# Nanobody edits against an archaeal ArsR family transcriptional regulator

Target, the ArsR family transcriptional regulator: MPGEIRLKDVLSMGRLERIVMEYFIKNISVGEIIALIELREEVKRRASRGEKDLVPELDDVVIEREVSRVISRLITAGYLEYKGGVYNLSKPLIEELKKKLGRLDPGIPKNMESLA

Starting nanobody, numbered sequentially along the chain: QVQLVESGGGLVQAGGSLRLSCAVSGRTSSISDMGWFRQAPGKEREFVATIDWSDGYTLYADSVKGRFTISRDTAKNMVFLQMNSLKIEDTALYYCAVSRRPILGPSDVEKRMDYWGQGTQVTVSS

Predicted structure:
């Protein structure tokens, strides 16, 4: 049943799903190619700091494939949207951000725990 | 609605193998993910495995990883659980379940399931 999606839902997602959602909560709207490259590099940074089992292998192709799968599932679930080569944070979440912060600040880190 | 019927349970010796089947009927176009769960006497029901209906992506509980394999046949509307190297602690009532929405990681997998079967008993003896 489509319940109303909320920013707080991110806190109960899997680890890779949360990384992807936090990326789009920060950046709002990002071209497909740039998003995959930046998310791939973020996964690598997290793994180098000791986060385990984010992806089956720390290979660029494998990482990009797993990130793409997560993005597709998040789009199907209504958290992200895709149009014209661009991934977007979904409209309900954008509206929730605006309500909680007064304005969007793309590219500025946001604290998920305080936003929930 | 979706209806689920599990089969293939039974008595098996430790170290043995068993294959569970789940036949799915009804509005199968609404299926996003399917899973297997189990409940031992006196314990909470626990996640065993899930599979994405469209692309076959799988998730497993740590306790069964490497021993159990979930698979599906979308043409026959069936999901399977191949259980190898069975242990006494695998004894449980095994349930098949369906989610209409994508599973977004291992947290709260059970809470995302919309339809449940009645279960099939697996008993592992020494």
């Amino acid at each position: 049943m489509p319940g109303e999606i909320r920013l707080k839902d991110v806190l109960s997602m899997g680890r890779l799903e949360r990384i992807v959602m936090e990326y789009f909560i920060k950046n709002i709207s990002v071209g497909e190619i740039i998003a995959l490259i930046e998310l791939r590099e973020e996964v690598k940074r997290r793994a180098s700091r000791g986060e385990k089992d984010l992806v089956p292998e720390l290979d660029d192709v494998v990482i990009e494939r797993e990130v793409s799968r997560v993005i597709s599932r998040l789009i199907t679930a209504g958290y992200l949207e895709y149009k014209g080569g661009v991934y977007n944070l979904s409209k309900p979440l954008i509206e929730e951000l605006k309500k909680k912060l007064g304005r969007l600040d793309p590219g500025i880190p946001k604290n998920m725990e305080s936003l929930a | 609605q979706v209806q689920l019927v599990e089969s293939g349970g039974g008595l098996v010796q430790a170290g043995g193998s068993l294959r569970l089947s789940c036949a799915v009927s009804g509005r199968t176009s609404s299926i996003s993910d399917m899973g297997w769960f189990r409940q031992a006497p006196g314990k909470e029901r626990e996640f065993v495995a899930t599979i994405d209906w469209s692309d076959g992506y799988t998730l497993y509980a740590d306790s069964v990883k490497g021993r159990f394999t979930i698979s599906r046949d979308t043409a026959k509307n069936m999901v399977f659980l191949q259980m190898n190297s069975l242990k006494i602690e695998d004894t449980a009532l095994y349930y098949c379940a369906v989610s209409r929405r994508p599973i977004l990681g291992p947290s709260d997998v059970e809470k995302r399931m919309d339809y449940w079967g009645q279960g099939t008993q697996v008993t592992v003896s020494s």

All structures and binding outcomes here were computed rather than measured.

## CDR3 and the target's Ser12 to Gly14

Step 1 put threonine in place of Gly105 and alanine in place of Lys111, both in the binder's CDR3. The modelled interface deteriorated. Gly105 had only grazed target Gly14, and Lys111 had no stable contact, yet the variant could not be placed with confidence. Those sparse contacts did not explain the decline, and the starting sequence remained the working design.

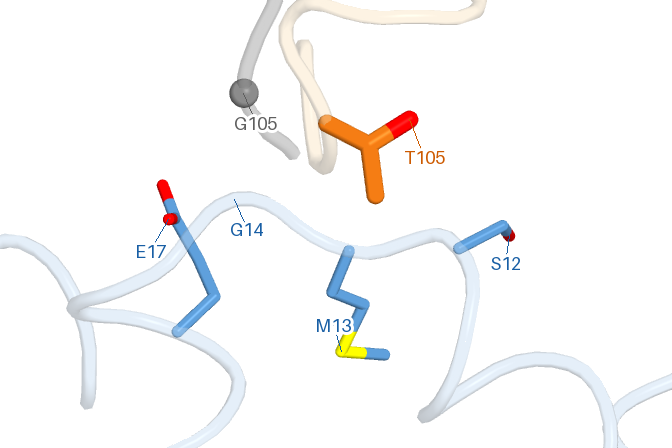
Threonine in place of Gly105 near target Ser12, Met13, Gly14 and Glu17, with the old side chain gray, the new one orange and target residues blue. Dashes in these pictures mark polar contacts in a single prediction; the text follows the consensus of the predictions, so the two can differ.

Step 2 placed asparagine in place of Pro106 in CDR3, and computed binding went up. Proline had merely brushed target Gly14, whereas asparagine hydrogen-bonded to the backbone of target Ser12, plausibly because its amide offered a donor that proline lacks. Contacts also rearranged around target Arg73: binder Asp55 moved its salt bridge there from target Arg69, while binder Asp33 lost its own. This became the working design.

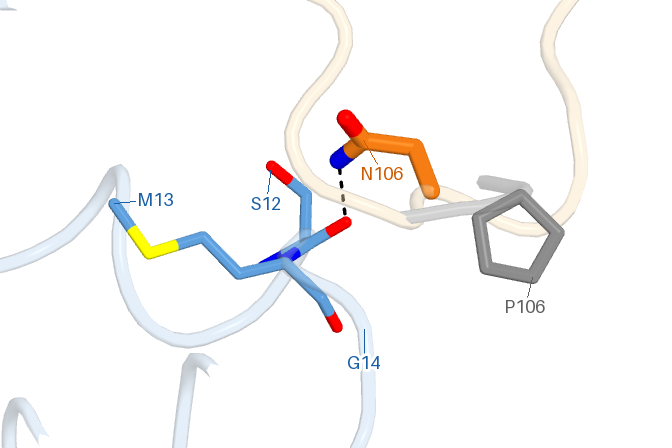
Asparagine in place of Pro106, with target Ser12, Met13 and Gly14.

## Around the target's Arg73

Step 3 tried phenylalanine in place of Tyr57 in CDR2. The predicted effect was negative. Tyrosine had lain against target Arg69 and Arg73, and without its hydroxyl no reliable pose emerged. A ring with a polar group may suit these charged neighbours, though the contacts showed no hydrogen bond to support that idea. The edit was dropped.

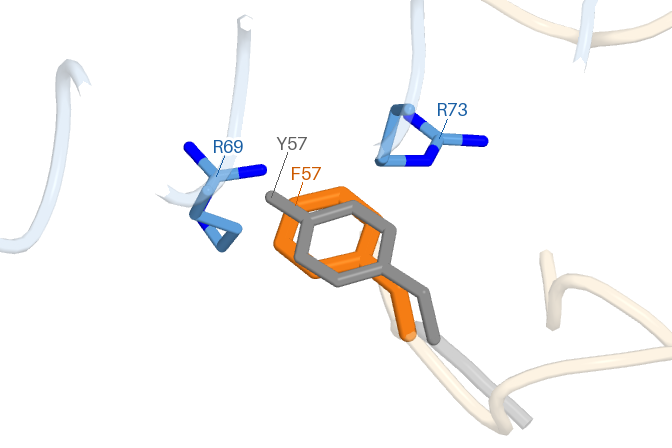
Phenylalanine in place of Tyr57, with target Arg69 and Arg73.

Step 4 combined glutamate in place of Asp33 (CDR1), leucine in place of Tyr57, and, in CDR3, tyrosine in place of Arg100 and tryptophan in place of Leu104. The variant was far inferior by the score and was discarded, its placement uncertain. Leu104 had nestled among target Met13, Leu74, Ala77 and Tyr79, with a backbone hydrogen bond to target Gly14. Tryptophan may have been too bulky for that hydrophobic patch, but the ring at binder position 57 had also gone, so the cause was unresolved.

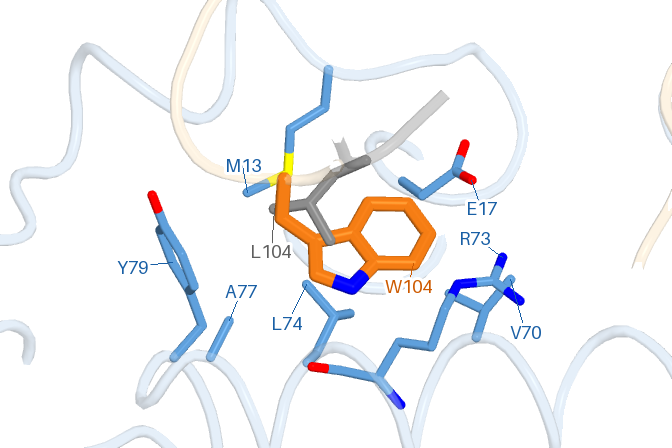
Tryptophan in place of Leu104, among target Met13, Glu17, Val70, Arg73, Leu74, Ala77 and Tyr79.

With glycine in place of Asp33 and alanine in place of Pro102 (CDR3), step 5 was expected to enhance affinity. Both positions actually touched less: glycine lost aspartate's faint contact with target Arg73, and alanine only skimmed target Ala77, where proline had packed. However, binder Arg100 gained a salt bridge and a backbone hydrogen bond with target Glu4, and binder Arg101 settled against that same residue. Added loop flexibility may have allowed this. Both edits entered the working design.

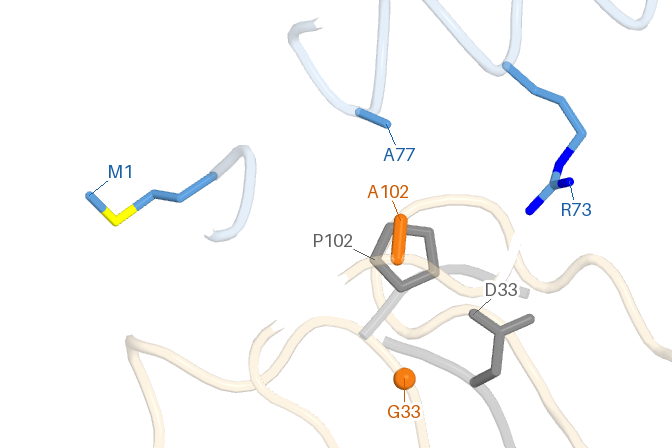
Alanine in place of Pro102 and glycine in place of Asp33, with target Met1, Arg73 and Ala77.

Step 6 introduced valine in place of Asp55 and serine in place of Tyr57 in CDR2, with leucine in place of Ile103 and lysine in place of Asn106 in CDR3. Computed binding went down sharply, and no dependable pose remained. Asp55, Tyr57 and Ile103 had all engaged target Arg73, through a salt bridge, packing and a backbone hydrogen bond respectively, while Asn106 had bonded to target Ser12. Disturbing both sites together was probably too much, and none of the edits was kept.

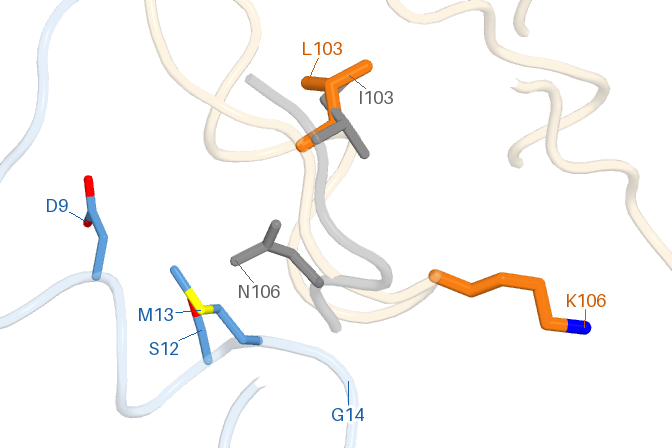
Lysine in place of Asn106 and leucine in place of Ile103, laid onto the earlier pose near target Asp9, Ser12, Met13 and Gly14.

## CDR1 and the CDR3 backbone

In step 7 the binder received aspartate in place of Ser32 (CDR1), phenylalanine in place of Tyr57, serine in place of Gly105 and glycine in place of Ser107 (CDR3). The modelled interface deteriorated greatly, leaving no trustworthy pose, and the working design stood. Gly105 and Ser107 had formed backbone hydrogen bonds with target Gly14 and Ser12 respectively. Moving a glycine may have reshaped that stretch, although the phenylalanine had already been unfavourable alone.

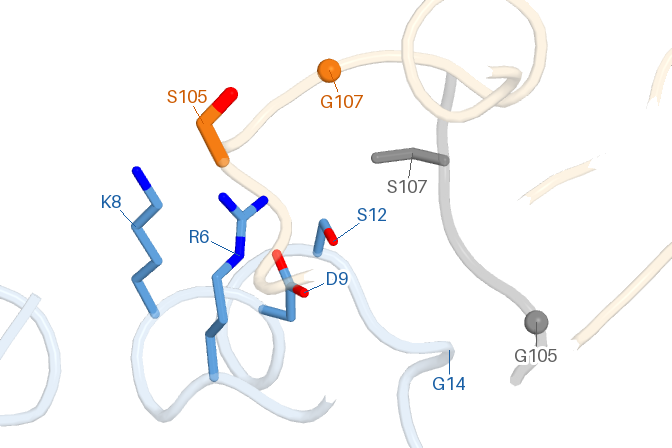
Serine in place of Gly105 and glycine in place of Ser107, overlaid on the earlier pose with target Arg6, Lys8, Asp9, Ser12 and Gly14.

Step 8 paired arginine in place of Ser32 with leucine in place of Ile103. The predicted effect was strongly negative, and the pair was set aside without a confident model. Ser32 had scarcely reached target Gly3, and Ile103 had bonded to target Arg73 through the backbone. Leucine could in principle do the same, but it lacks isoleucine's branch next to the main chain, which may have shaped the loop. The long arginine could also have contributed.

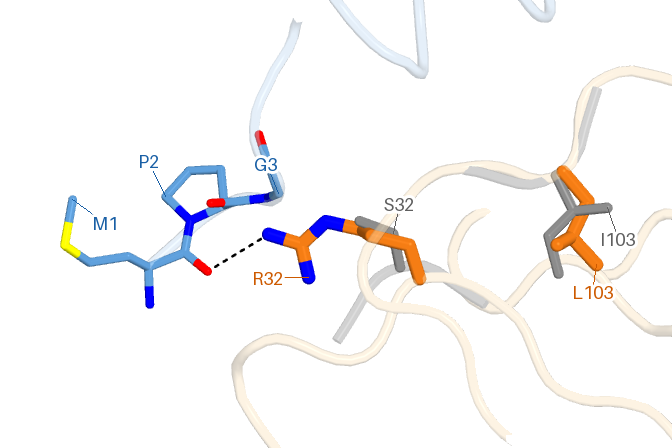
Arginine in place of Ser32 and leucine in place of Ile103, with target Met1, Pro2 and Gly3.

Threonine in place of Ser29 (CDR1) and aspartate in place of Ile103 made up step 9, which was expected to reduce affinity greatly. The binder's position became uncertain, and neither edit was retained. Ser29 had made no lasting contact, so suspicion fell on replacing the hydrophobic, branched Ile103, whose backbone had held target Arg73.

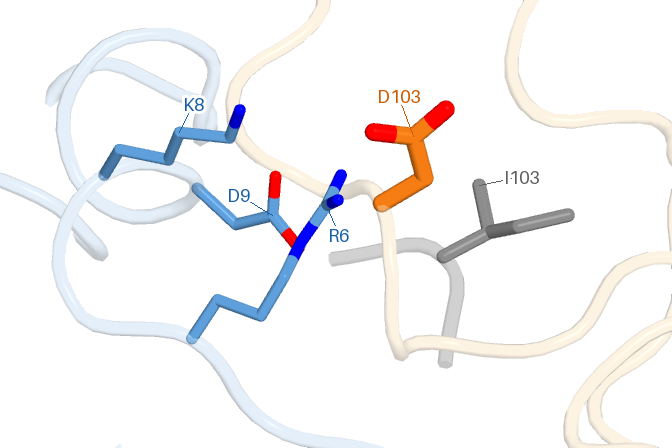
Aspartate in place of Ile103, superimposed on the earlier pose near target Arg6, Lys8 and Asp9.

Step 10 tested alanine in place of Lys111 alone. Computed binding was essentially unchanged, and the working design kept lysine. Neither residue held a contact with the target. This suggested that Thr105 had caused the decline in step 1, though the surrounding sequence had since changed.

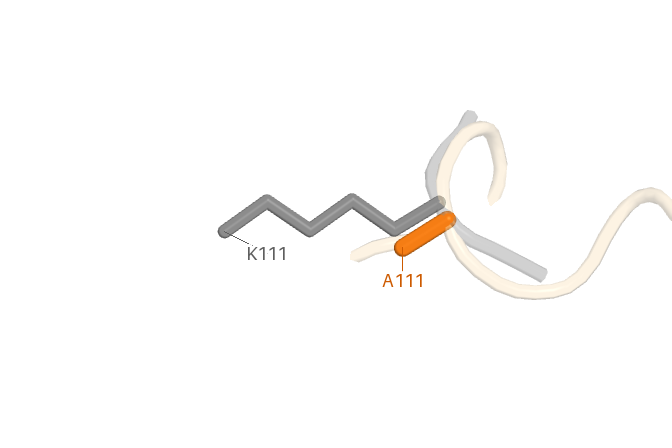
Alanine in place of Lys111, with no target residue close enough to be drawn.

Step 11 used tyrosine in place of Ser32 and valine in place of Ser107. It proved far inferior by the score, gave no credible pose and was not carried forward. Both edits enlarged small polar residues, the first at the edge of target Gly3 and the second backbone-bonded to target Ser12. Crowding or a strained backbone was plausible, but the two edits could not be separated.

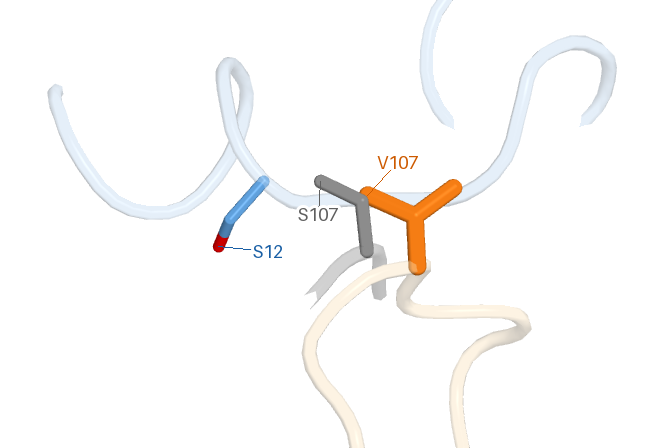
Valine in place of Ser107, beside target Ser12.

For step 12, CDR3 took aspartate in place of Arg101 and leucine in place of Gly105. The modelled interface deteriorated severely, the pose became unreliable, and both edits were abandoned. Arg101 had packed against target Glu4 and Arg6 and, despite the like charge of the latter, formed a salt bridge with target Asp9. Aspartate would be expected to repel the two acids, while leucine may have disrupted the backbone bond between binder Gly105 and target Gly14.

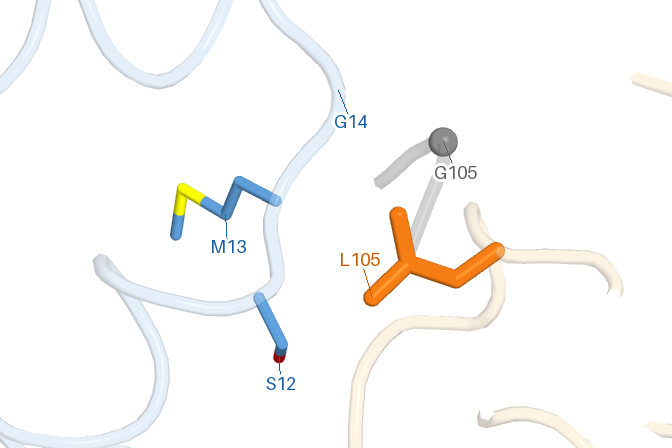
Leucine in place of Gly105, laid onto the earlier pose with target Ser12, Met13 and Gly14.

## CDR3 and the target's N-terminal region

Step 13 brought serine in place of Gly33, methionine in place of Leu104, threonine in place of Gly105 and alanine in place of Lys111. The predicted effect was strongly positive, and the pose shifted. Met104 kept leucine's packing with target Arg73, Leu74 and Tyr79 and reached target Glu17 instead of Met13. Thr105 now rested on target Asp9 and Met13, and Ala111 on target Pro2, while Ser33 had no steady partner. The backbone bonds from binder positions 104 and 105 to target Gly14 disappeared.

Elsewhere, binder Tyr57 gained target Glu17, binder Arg101 bonded to the backbone of target Gly3, and binder Arg100 released target Glu4. Binder Asp52 exchanged its salt bridge with target Arg73 for packing. The threonine and alanine had been unfavourable together in step 1, so their value apparently depended on context. Flexible methionine may have let the loop resettle, but no variant isolated it. All four edits joined the working design.

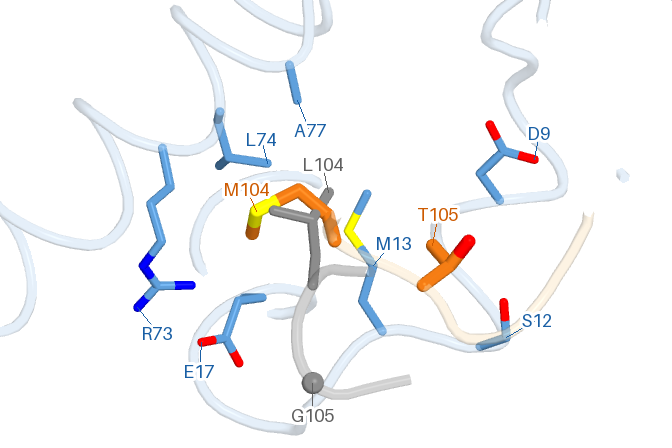
Methionine in place of Leu104 and threonine in place of Gly105, with target Asp9, Ser12, Met13, Glu17, Arg73, Leu74 and Ala77.

Step 14 set histidine in place of Asp108 and glutamine in place of Ala111, both in CDR3. Computed binding went down. Aspartate had hydrogen-bonded to the backbone of target Gly3, whereas histidine found no steady partner. Glutamine still packed against target Pro2, so the lost bond seemed the likelier cause. The working design was left as it was.

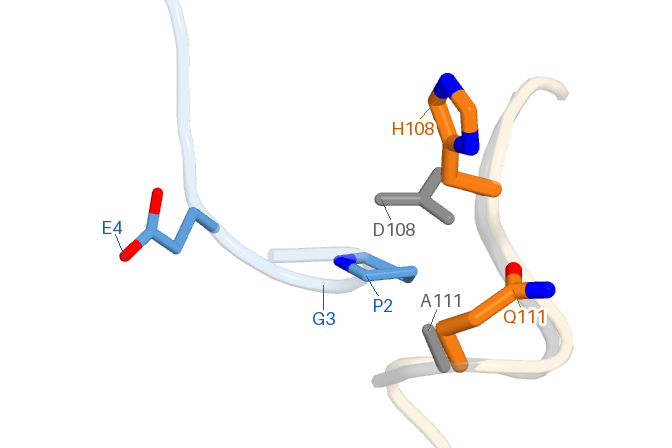
Glutamine in place of Ala111 and histidine in place of Asp108, with target Pro2, Gly3 and Glu4.

Step 15 put phenylalanine in place of both Arg100 and Thr105, a pair expected to reduce affinity considerably. No convincing pose was found, and the pair was dropped. Arg100 had only brushed target Thr76, but Thr105 had sat against target Asp9 and Met13, where an aromatic ring may not have fitted.

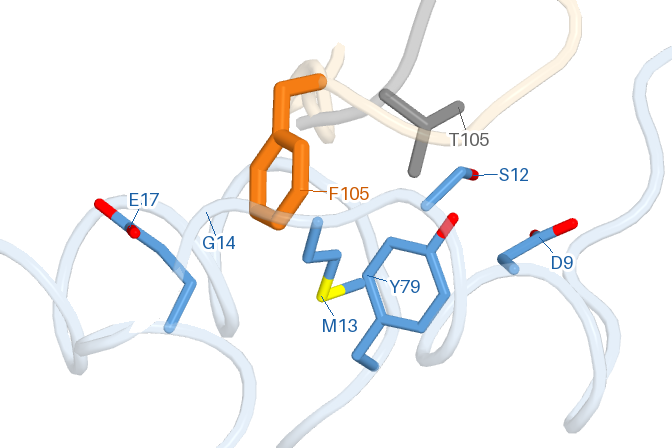
Phenylalanine in place of Thr105, overlaid on the earlier pose with target Asp9, Ser12, Met13, Gly14, Glu17 and Tyr79.

Step 16 combined lysine in place of Ser32, tryptophan in place of Tyr57, asparagine in place of Ser107 and serine in place of Arg112 (CDR3). The result was far inferior by the score and was not kept. Lys32 packed against target Thr76, Trp57 added a hydrogen bond to target Glu17, and Asn107 made one to target Ser12. But Arg112 had bonded to the backbone of target Gly3 and Glu4, formed a salt bridge with target Asp9 and hydrogen-bonded to target Tyr79. Short, neutral serine did none of this, and binder Asp108 also lost target Gly3. Losing that network probably outweighed the gains.

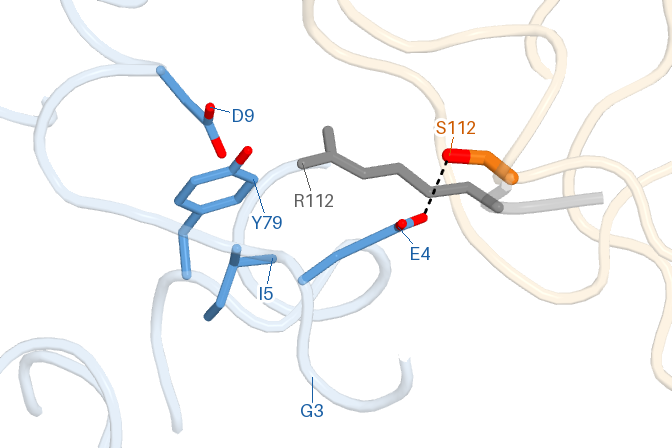
Serine in place of Arg112, with target Gly3, Glu4, Ile5, Asp9 and Tyr79.

## The resulting complex

The best design came from step 13, with a confidently modelled interface far superior by the score to the starting one. It differed from the start at Ser33, Ala102, Met104, Thr105, Asn106 and Ala111.

Its sequence: QVQLVESGGGLVQAGGSLRLSCAVSGRTSSISSMGWFRQAPGKEREFVATIDWSDGYTLYADSVKGRFTISRDTAKNMVFLQMNSLKIEDTALYYCAVSRRAIMTNSDVEARMDYWGQGTQVTVSS

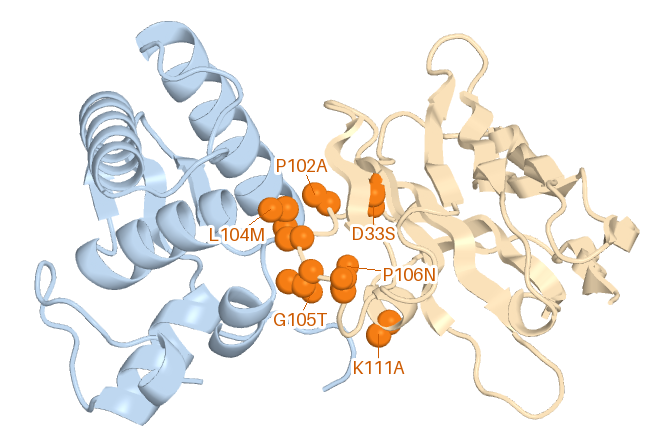
The whole final complex, with the target pale blue, the binder pale orange and side chains that differ from the start as orange spheres.

## What this target wants from a binder

Around target Arg73, the predictions favoured the binder's acidic Asp55, with Asp52 and Tyr57 packed alongside. They favoured small Ala102 against the helix bearing target Thr76 and Ala77, a flexible hydrophobic Met104 against target Leu74 and Tyr79, and, in that setting, compact Thr105 against target Asp9 and Met13. Asn106 helped when introduced, although it was not among the final contacts.

At the target's N-terminus, the predictions favoured hydrogen bonds to the backbone from binder Arg101, Asp108 and Arg112, with Ala111 beside target Pro2. Arg112 also supplied a long, positive side chain that reached target Asp9 and Tyr79.

They disfavoured phenylalanine at binder position 57. On the weaker evidence of combined edits, they also argued against replacing binder Ile103, Ser107, Asp108 or Arg112, making position 101 acidic, and putting tryptophan at 104 or large side chains at 32 or 105.